# A nanobody against a bacterial PTS EIIB domain

The surface covered by this nanobody was mostly helical, with lysine, glutamate and asparagine side chains alongside a small nonpolar patch of alanine and isoleucine. It belonged to a bacterial PTS EIIB type-2 domain-containing protein.

Target sequence: MAWEETPKPIFFERNTMSSIEAADVKKICLACEAGAGSSLMVKNSLIKKAKKAGLEVEIVHSPATQIPSDADIVVTHQGLAGVAKQSAPDNAVLIQYIMFMNDPSLNKLIKDLAEGNTITST

Starting nanobody: EVQLVESGGGLVQPGGSLRLSCAASGFTFRLYDMAWFRQAPGKEREFVAESPVDGPTNYGASVVGRFTMSRDDSKNTVYLQMNSLRAEDTAVYYCAARFFLDEGGPPEYWGQGTLVTVSS

This is the structural model for those sequences.
């Protein structure tokens, strides 16, 4: 009773959160900073994990200011999320990462794609 | 719904053998590291064996050489062949699963367990 659930703050509820079913995902765009070599490490890691999981998705990379209009999922470092949101298609799901290796959000993305789950913006 | 269902437990005499099975459903089996754990009454849960998605099967020191774990991805099933059983092998045996990208983390799914009793 006294320790009951915290009231849900209205600003935590994301009324416009994008989501997509794994089966509908055709293209994943890694949105990067122009000229940054570190994004290739994340892209190559993601491609390897997707291949191992047996996924048939196209993985491309682009500057965060020039995200393809047909991207279903946009993957970007959290520091570029604001720029990526402005460039991404309105219906695209945004997945943010922090770590160049074994990022939990990217591993969850691969898991959700492989399991046929719903994928929701982070 | 994810399910791990162990079977094959029972009463066996010392020196005997027993084969456990764990049937899995509700997840993409070939993408999960699979493991066996056991818990004797009043003791902490103990690692027995694991079959990673990639790599060799690994065994706990107390069972190496006596137990053999195998997996069959076509049947979504793992097995534990237990030979040369001893009284100290008496425990509830659990099947466990962890997504292959979560290496080093705890199992995500657990079965209900099957009781193995090794007694004269």
């Amino acid at each position: 009773m006294a320790w009951e659930e915290t009231p849900k703050p209205i600003f935590f509820e994301r009324n416009t959160m994008s989501s997509i079913e794994a089966a509908d995902v055709k293209k994943i765009c890694l949105a990067c900073e122009a000229g940054a070599g570190s994004s290739l490490m994340v892209k190559n890691s993601l491609i390897k994990k997707a291949k191992k999981a047996g996924l048939e998705v196209e993985i491309v990379h682009s500057p965060a200011t020039q995200i393809p209009s047909d991207a279903d999922i946009v993957v970007t470092h959290q520091g570029l999320a604001g720029v990526a949101k402005q460039s991404a298609p309105d219906n695209a799901v945004l997945i943010q990462y922090i770590m160049f290796m074994n990022d939990p959000s990217l591993n969850k993305l691969i898991k959700d794609l492989a399991e046929g789950n719903t994928i929701t913006s982070t | 719904e994810v399910q791990l269902v162990e079977s094959g437990g029972g009463l066996v005499q010392p020196g005997g053998s027993l084969r456990l099975s764990c049937a899995a459903s509700g997840f993409t089996f070939r993408l999960y590291d699979m493991a066996w754990f056991r818990q004797a009454p009043g003791k902490e849960r103990e690692f027995v064996a694991e079959s990673p998605v990639d790599g060799p099967t690994n065994y706990g020191a107390s069972v190496v050489g006596r137990f053999t774990m195998s997996r069959d991805d076509s049947k979504n099933t793992v097995y534990l062949q237990m030979n040369s059983l001893r009284a100290e092998d008496t425990a509830v045996y659990y099947c466990a699963a962890r997504f292959f990208l979560d290496e080093g983390g705890p199992p995500e799914y657990w079965g209900q367990g099957t009781l193995v009793t090794v007694s004269s």

All structures and outcomes here were computed predictions, untested by experiment. Residues are numbered sequentially along each chain, without an antibody scheme, and belong to the binder unless marked as the target's. Each variant was made from the current lead, the best design up to that point.

## R30Q and L31M

In CDR1, R30 hydrogen-bonded to the backbone of target A53, and L31 rested against the same alanine. With both changed, affinity was expected to fall sharply. The nanobody could not be placed reliably on the target. Shortening the arginine or making the leucine more flexible may have loosened the hold around that alanine, but neither change was isolated.

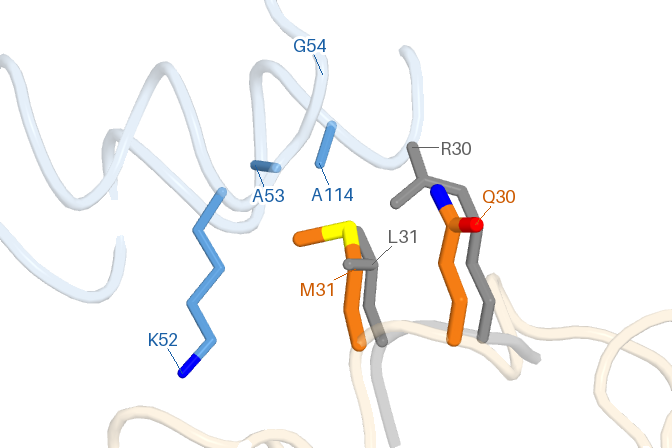
R30Q and L31M near target K52, A53 and A114, with old side chains gray, new ones orange and target residues blue. The close-ups each come from a single predicted structure, whose polar contacts are dashed; the discussion ignores those that don't recur across predictions.

## V53P and D54G

In CDR2, V53 grazed target K52, while D54 formed a salt bridge with it. The prediction placed this variant about level with the current lead, which was kept. P53 still brushed the lysine, G54 made no lasting contact, and the binder shifted position. The salt bridge therefore seemed dispensable.

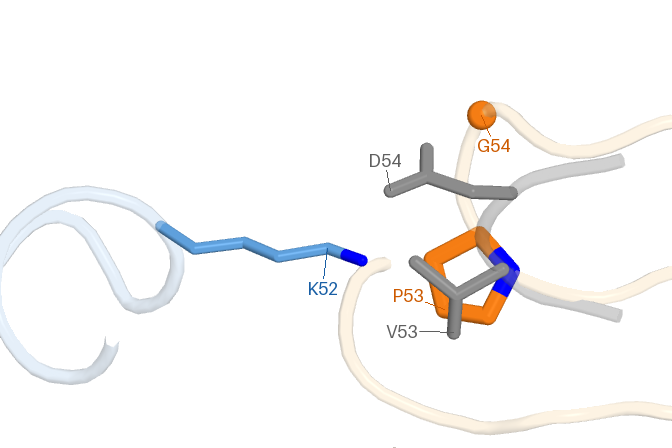
V53P and D54G beside target K52.

## T28R and F99Y

The backbone of T28 in CDR1 hydrogen-bonded to target E115, and F99 in CDR3 lay against target K111. With arginine and tyrosine swapped in, the nanobody ended up a much weaker predicted binder. No dependable binding position emerged. Tyrosine adds a hydroxyl that may have been costly to bury, although the arginine could also have been responsible.

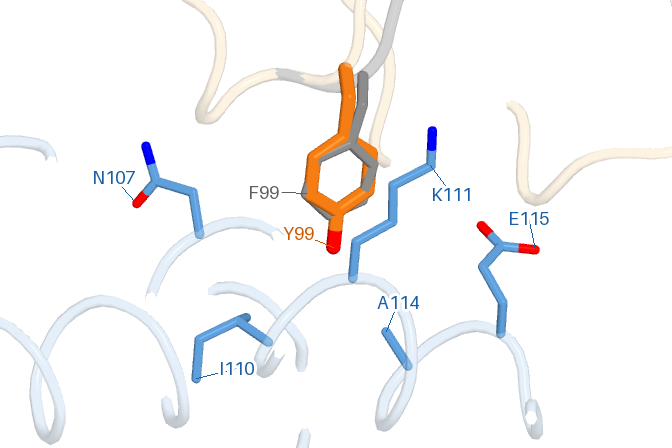
F99Y among target N107, I110, K111 and A114.

## Y32E and L101T

Y32 in CDR1 leaned on target E115 and hydrogen-bonded to it. L101 in CDR3 touched target K49, N107 and I110, and its backbone bonded to that asparagine. The model indicated that these changes greatly weakened the interface, and it settled on no clear arrangement. Repulsion between the new glutamate and target E115 was a plausible cause, with threonine's share unknown.

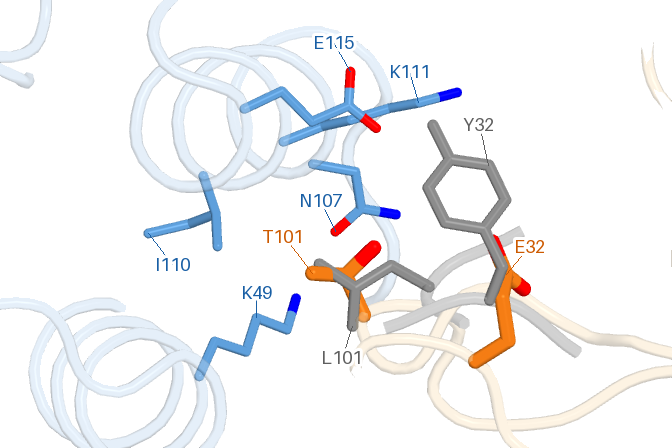
Y32E and L101T with target K49, N107, I110 and E115.

## L101A

This change trimmed the leucine touching target K49, N107 and I110 to a methyl side chain. It was a predicted gain for binding, and the variant became the current lead.

A101 no longer reached target I110 but kept the other contacts, including the backbone hydrogen bond. F99 now met target I110, F100 met target K49, and T28 settled against target E115, while R30 lost its hydrogen bond. Leucine's bulk had probably kept neighboring residues from seating closely.

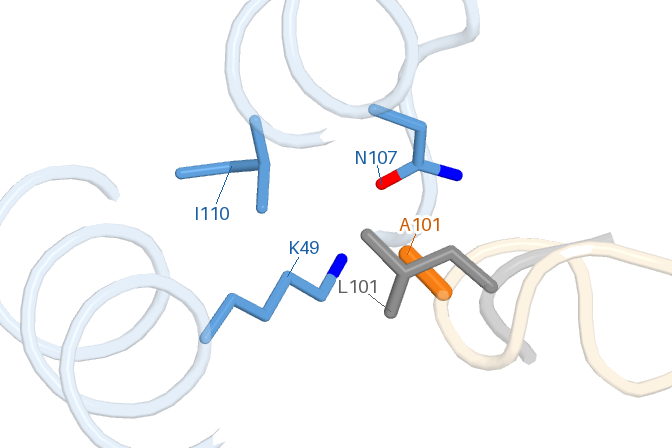
L101A beside target K49, N107 and I110.

## L31F and E108L

L31 sat against target A53, and E108 in CDR3 formed a salt bridge with target K111. After these changes, affinity was expected to decrease, so neither was kept. F31 touched target A53 and A114, and F99 also reached the latter, but L108 only skimmed the lysine. The added nonpolar contact apparently did not offset the lost charge pair or a poorly fitting ring.

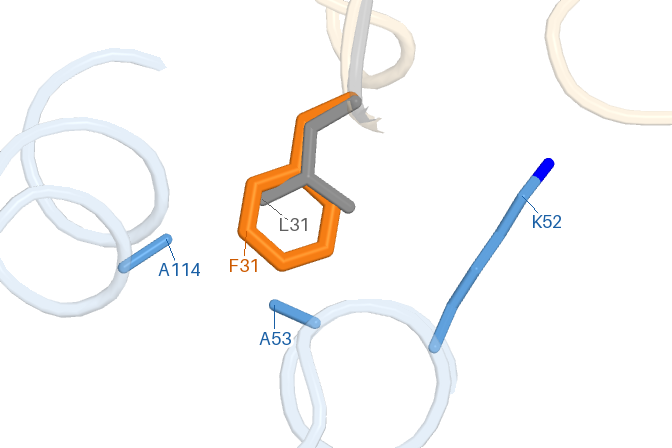
L31F near target K52, A53 and A114, with the old binder laid onto the new pose.

## T28K and P52R

T28 rested on target E115 and bonded to it through the backbone, whereas P52 in CDR2 had no consistent target contact. The prediction placed the pair above the current lead, and both changes were carried forward.

K28 kept threonine's contacts, lay against target A114 and hydrogen-bonded to its backbone. F99 also gained that alanine, while Y32 lost its packing against target E115 and D54 lost its salt bridge. Lysine's longer reach was a likely benefit, although R52, still without a stable contact, may have acted indirectly.

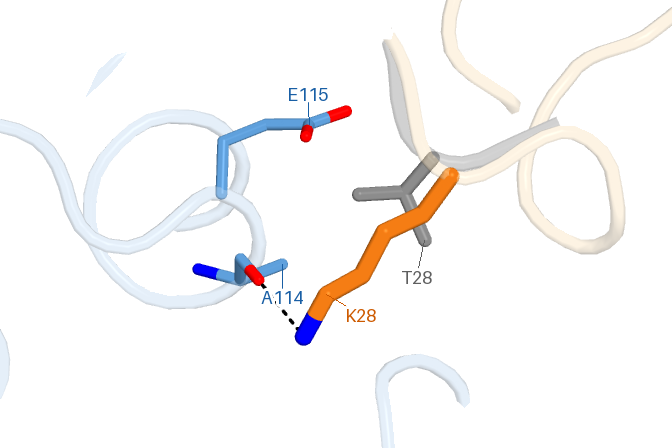
T28K beside target A114 and E115.

## P107Y and E108Y

In CDR3, P107 made no regular contact, and E108 still paired with target K111. With tyrosine at both positions, the nanobody ended up a stronger predicted binder and became the current lead.

Y107 had no stable partner, Y108 only brushed the lysine, and Y32 regained its packing against target E115. These contacts explained little of the improvement, though the salt bridge was evidently not essential.

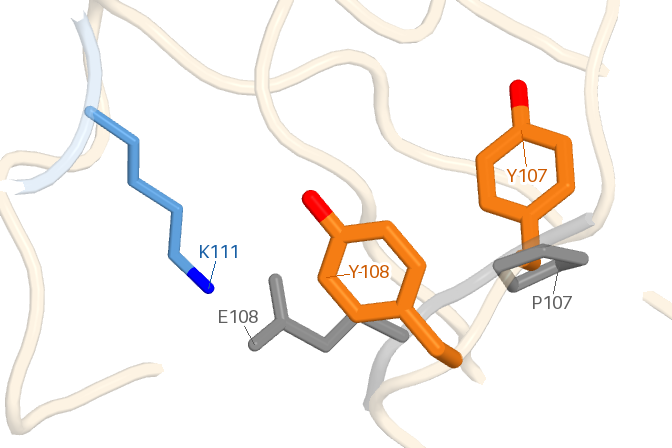
P107Y and E108Y near target K111.

## K28T and A101L

K28 engaged target A114 and E115, and A101 touched target K49 and N107. According to the model, restoring both starting residues greatly weakened the interface.

T28 kept only the backbone bond to target E115. L101 reached target I110 again and D54 recovered its salt bridge, but F99 lost target A114, and V53 lost the packing and backbone hydrogen bond it had by then formed with target K52. Leucine seemed to gain its own contact at other residues' expense, and losing the lysine may have added to the cost.

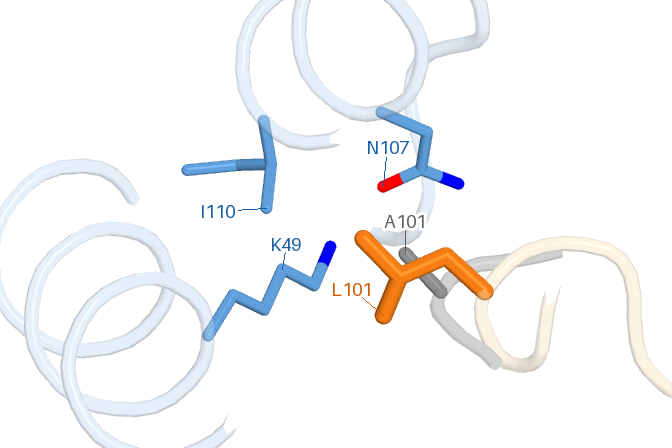
A101L against target K49, N107 and I110.

## Y32N and F100N

Y32 held target E115, while F100 in CDR3 spread across target K49, K52 and A53. Replacing both rings with asparagine was a large predicted loss for binding. The complex had no trustworthy geometry. Short polar amides probably could not replace the broad surfaces of the rings, though the cost of each was unresolved.

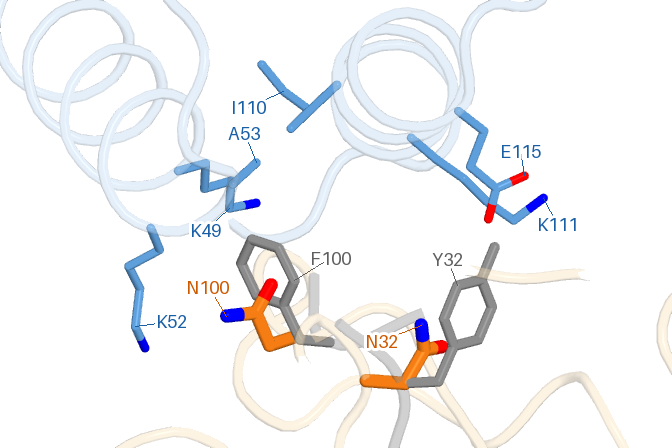
Y32N and F100N with target K49, K52, A53 and E115.

## R30N and A101G

R30 now only grazed target K52 and A53, and A101 nestled against target K49 and N107. With both shortened, affinity was expected to drop steeply.

N30 made no lasting contact, and G101 kept only its backbone bond to target N107. K28 lost its hold on target E115, and F99 lost target A114. Glycine removes the methyl group and frees the backbone, so it may have loosened CDR3, although R30N could have contributed.

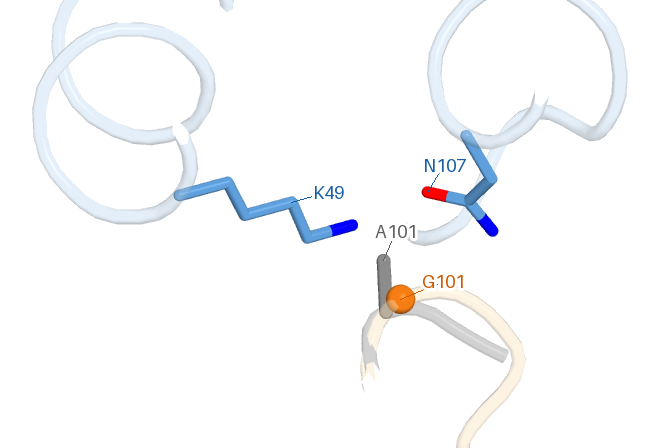
A101G beside target K49 and N107.

## F100Q

Here the only change was to the ring covering target K49, K52 and A53. The prediction placed the variant below the current lead. Of those partners, Q100 retained only target K52. Lysines have long nonpolar stems beneath their charged tips, and a flat hydrophobic ring probably suited those stems and the adjacent alanine better than an amide did.

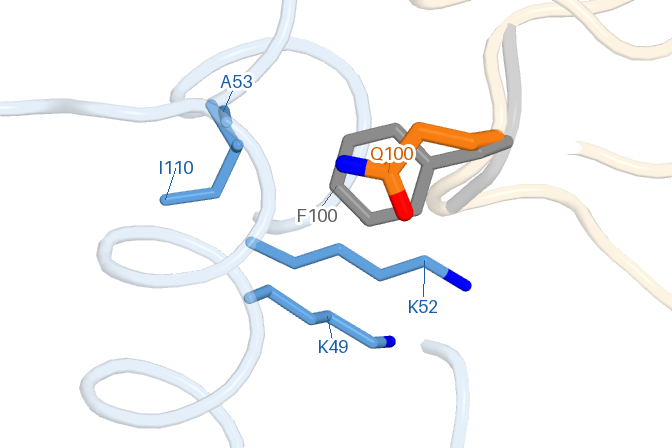
F100Q among target K49, K52, A53 and I110.

## A101L and Y108N

A101 lay against target K49 and N107, while Y108 lightly touched target K111. With leucine and asparagine swapped in, the nanobody came out a far weaker predicted binder.

N108 had no persistent contact. L101 reached target I110 and the D54 salt bridge returned, but again V53 lost its hold on target K52 and F99 lost target A114. The recurrence with K28 intact suggested that leucine caused this rearrangement.

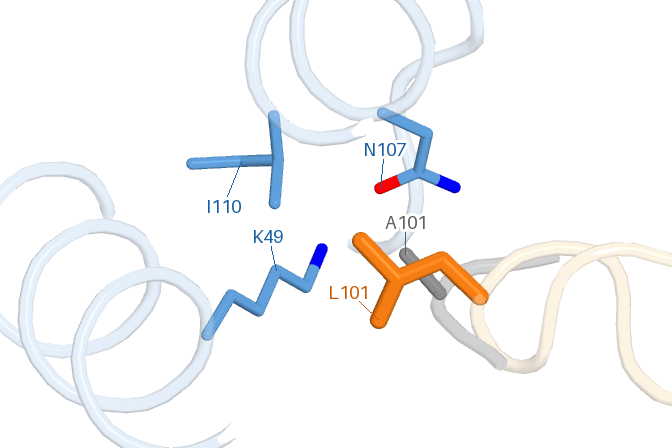
A101L near target K49, N107 and I110.

## K28T and D54G

K28 packed and hydrogen-bonded with target A114 and E115, and D54 rested against target K52. The model indicated that changing both weakened the interface.

T28 engaged only target E115, although it added a side-chain hydrogen bond there, and G54 lost steady contact. Since D54G had been tolerated earlier alongside V53P, the lost reach to target A114 was the likelier cause, but that comparison came from a different lead.

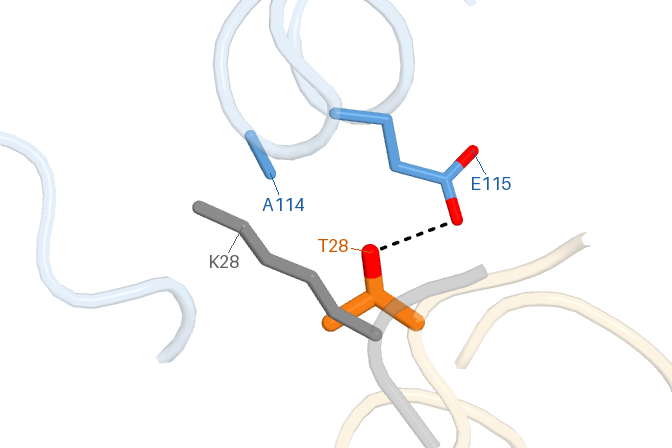
K28T beside target A114 and E115.

## D54E and A101L

D54 touched target K52, and A101 touched target K49 and N107. Lengthening both was a predicted loss for binding.

E54 stayed against its lysine, and L101 added target I110. Once more V53 gave up its grip on target K52, and F99 left target A114. Every return to leucine had brought these same losses, which supported the inference that it was too bulky.

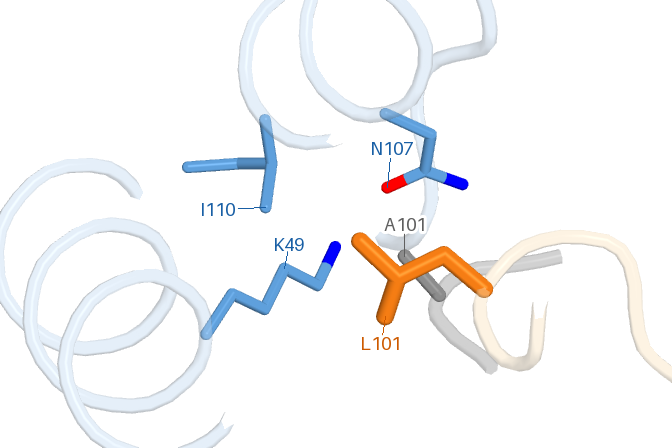
A101L with target K49, N107 and I110.

## F99I and Y108N

F99 spanned target I110, K111 and A114, and Y108 skimmed the same lysine. With both replaced, affinity was expected to fall heavily. No reliable placement was found. Branched isoleucine probably could not cover the patch as the ring had, although Y108N may have shared the blame.

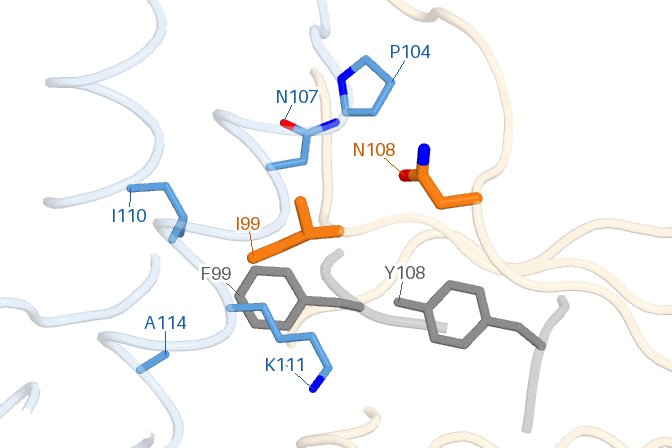
F99I and Y108N near target N107, I110, K111 and A114.

## F100N and Y108F

F100 covered target K49, K52 and A53, whereas Y108 made only glancing contact with target K111. The prediction put this variant far below the current lead and left its binding position uncertain. Y108F removed just a peripheral hydroxyl, so F100N was the likelier cause, in keeping with the other polar replacements at position 100.

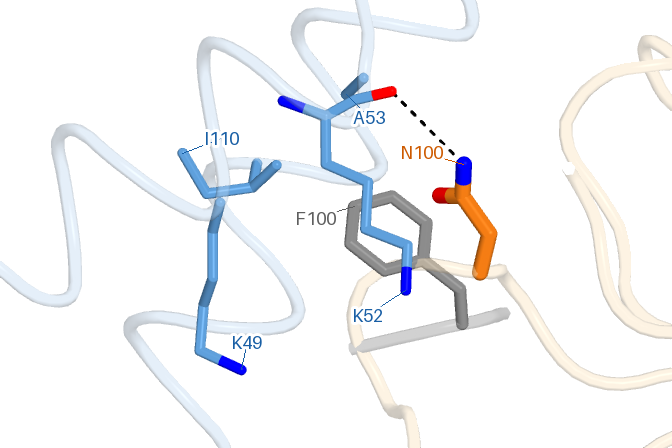
F100N among target K49, K52, A53 and I110.

## F99L

This change replaced the ring lying on target I110, K111 and A114 with another hydrophobic side chain. With leucine swapped in, the nanobody ended up a much weaker predicted binder, without a well-defined position on the target. Because the change stood alone, it suggested that hydrophobicity was insufficient here and that phenylalanine's size and flat shape mattered.

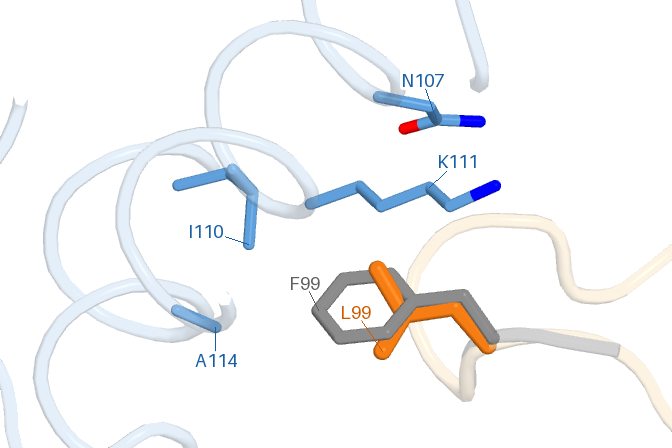
F99L beside target N107, I110, K111 and A114.

## The final design

The best design carried T28K, P52R, L101A, P107Y and E108Y, and it was predicted to bind far better than the starting nanobody, with a confidently modelled interface.

Final sequence: EVQLVESGGGLVQPGGSLRLSCAASGFKFRLYDMAWFRQAPGKEREFVAESRVDGPTNYGASVVGRFTMSRDDSKNTVYLQMNSLRAEDTAVYYCAARFFADEGGPYYYWGQGTLVTVSS

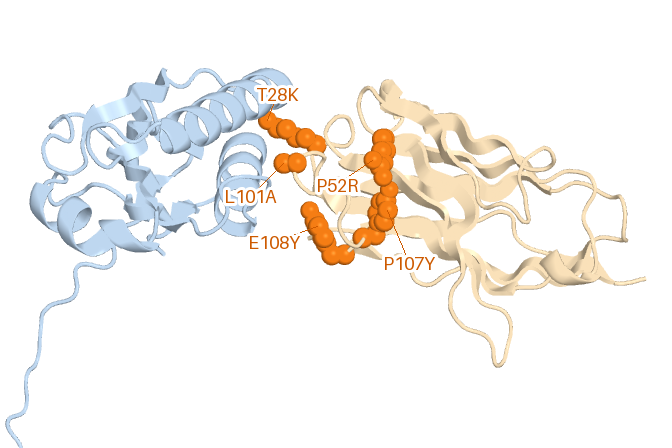
The final complex, with the target pale blue, the binder pale orange and side chains that differ from the start as orange spheres.

## What the target wanted from a binder

The predictions favored a CDR3 core of F99, F100 and A101. Phenylalanine suited position 99, over target I110, K111 and A114, and position 100, over target K49, K52 and A53. Alanine at 101 seemed large enough to touch target K49 and N107 yet small enough to let its neighbors seat.

Around that core, the favored design had a long lysine at 28 reaching target A114 and E115, a tyrosine at 32 bonding to target E115, and a leucine at 31 on target A53. V53 and D54 rested against target K52. D102 and Y109 hydrogen-bonded to target N107 and K111, respectively, but were never varied. Tyrosines at 107 and 108 were favored as a pair, for unclear reasons.

The predictions argued against aliphatic replacements at 99, polar amides at 100 and leucine at 101. Tyrosine at 99, glycine or threonine at 101 and loss of the ring at 32 also fared poorly, though only in combined changes. Close fit appeared to matter more than charge pairing, since the best design kept neither of the starting salt bridges.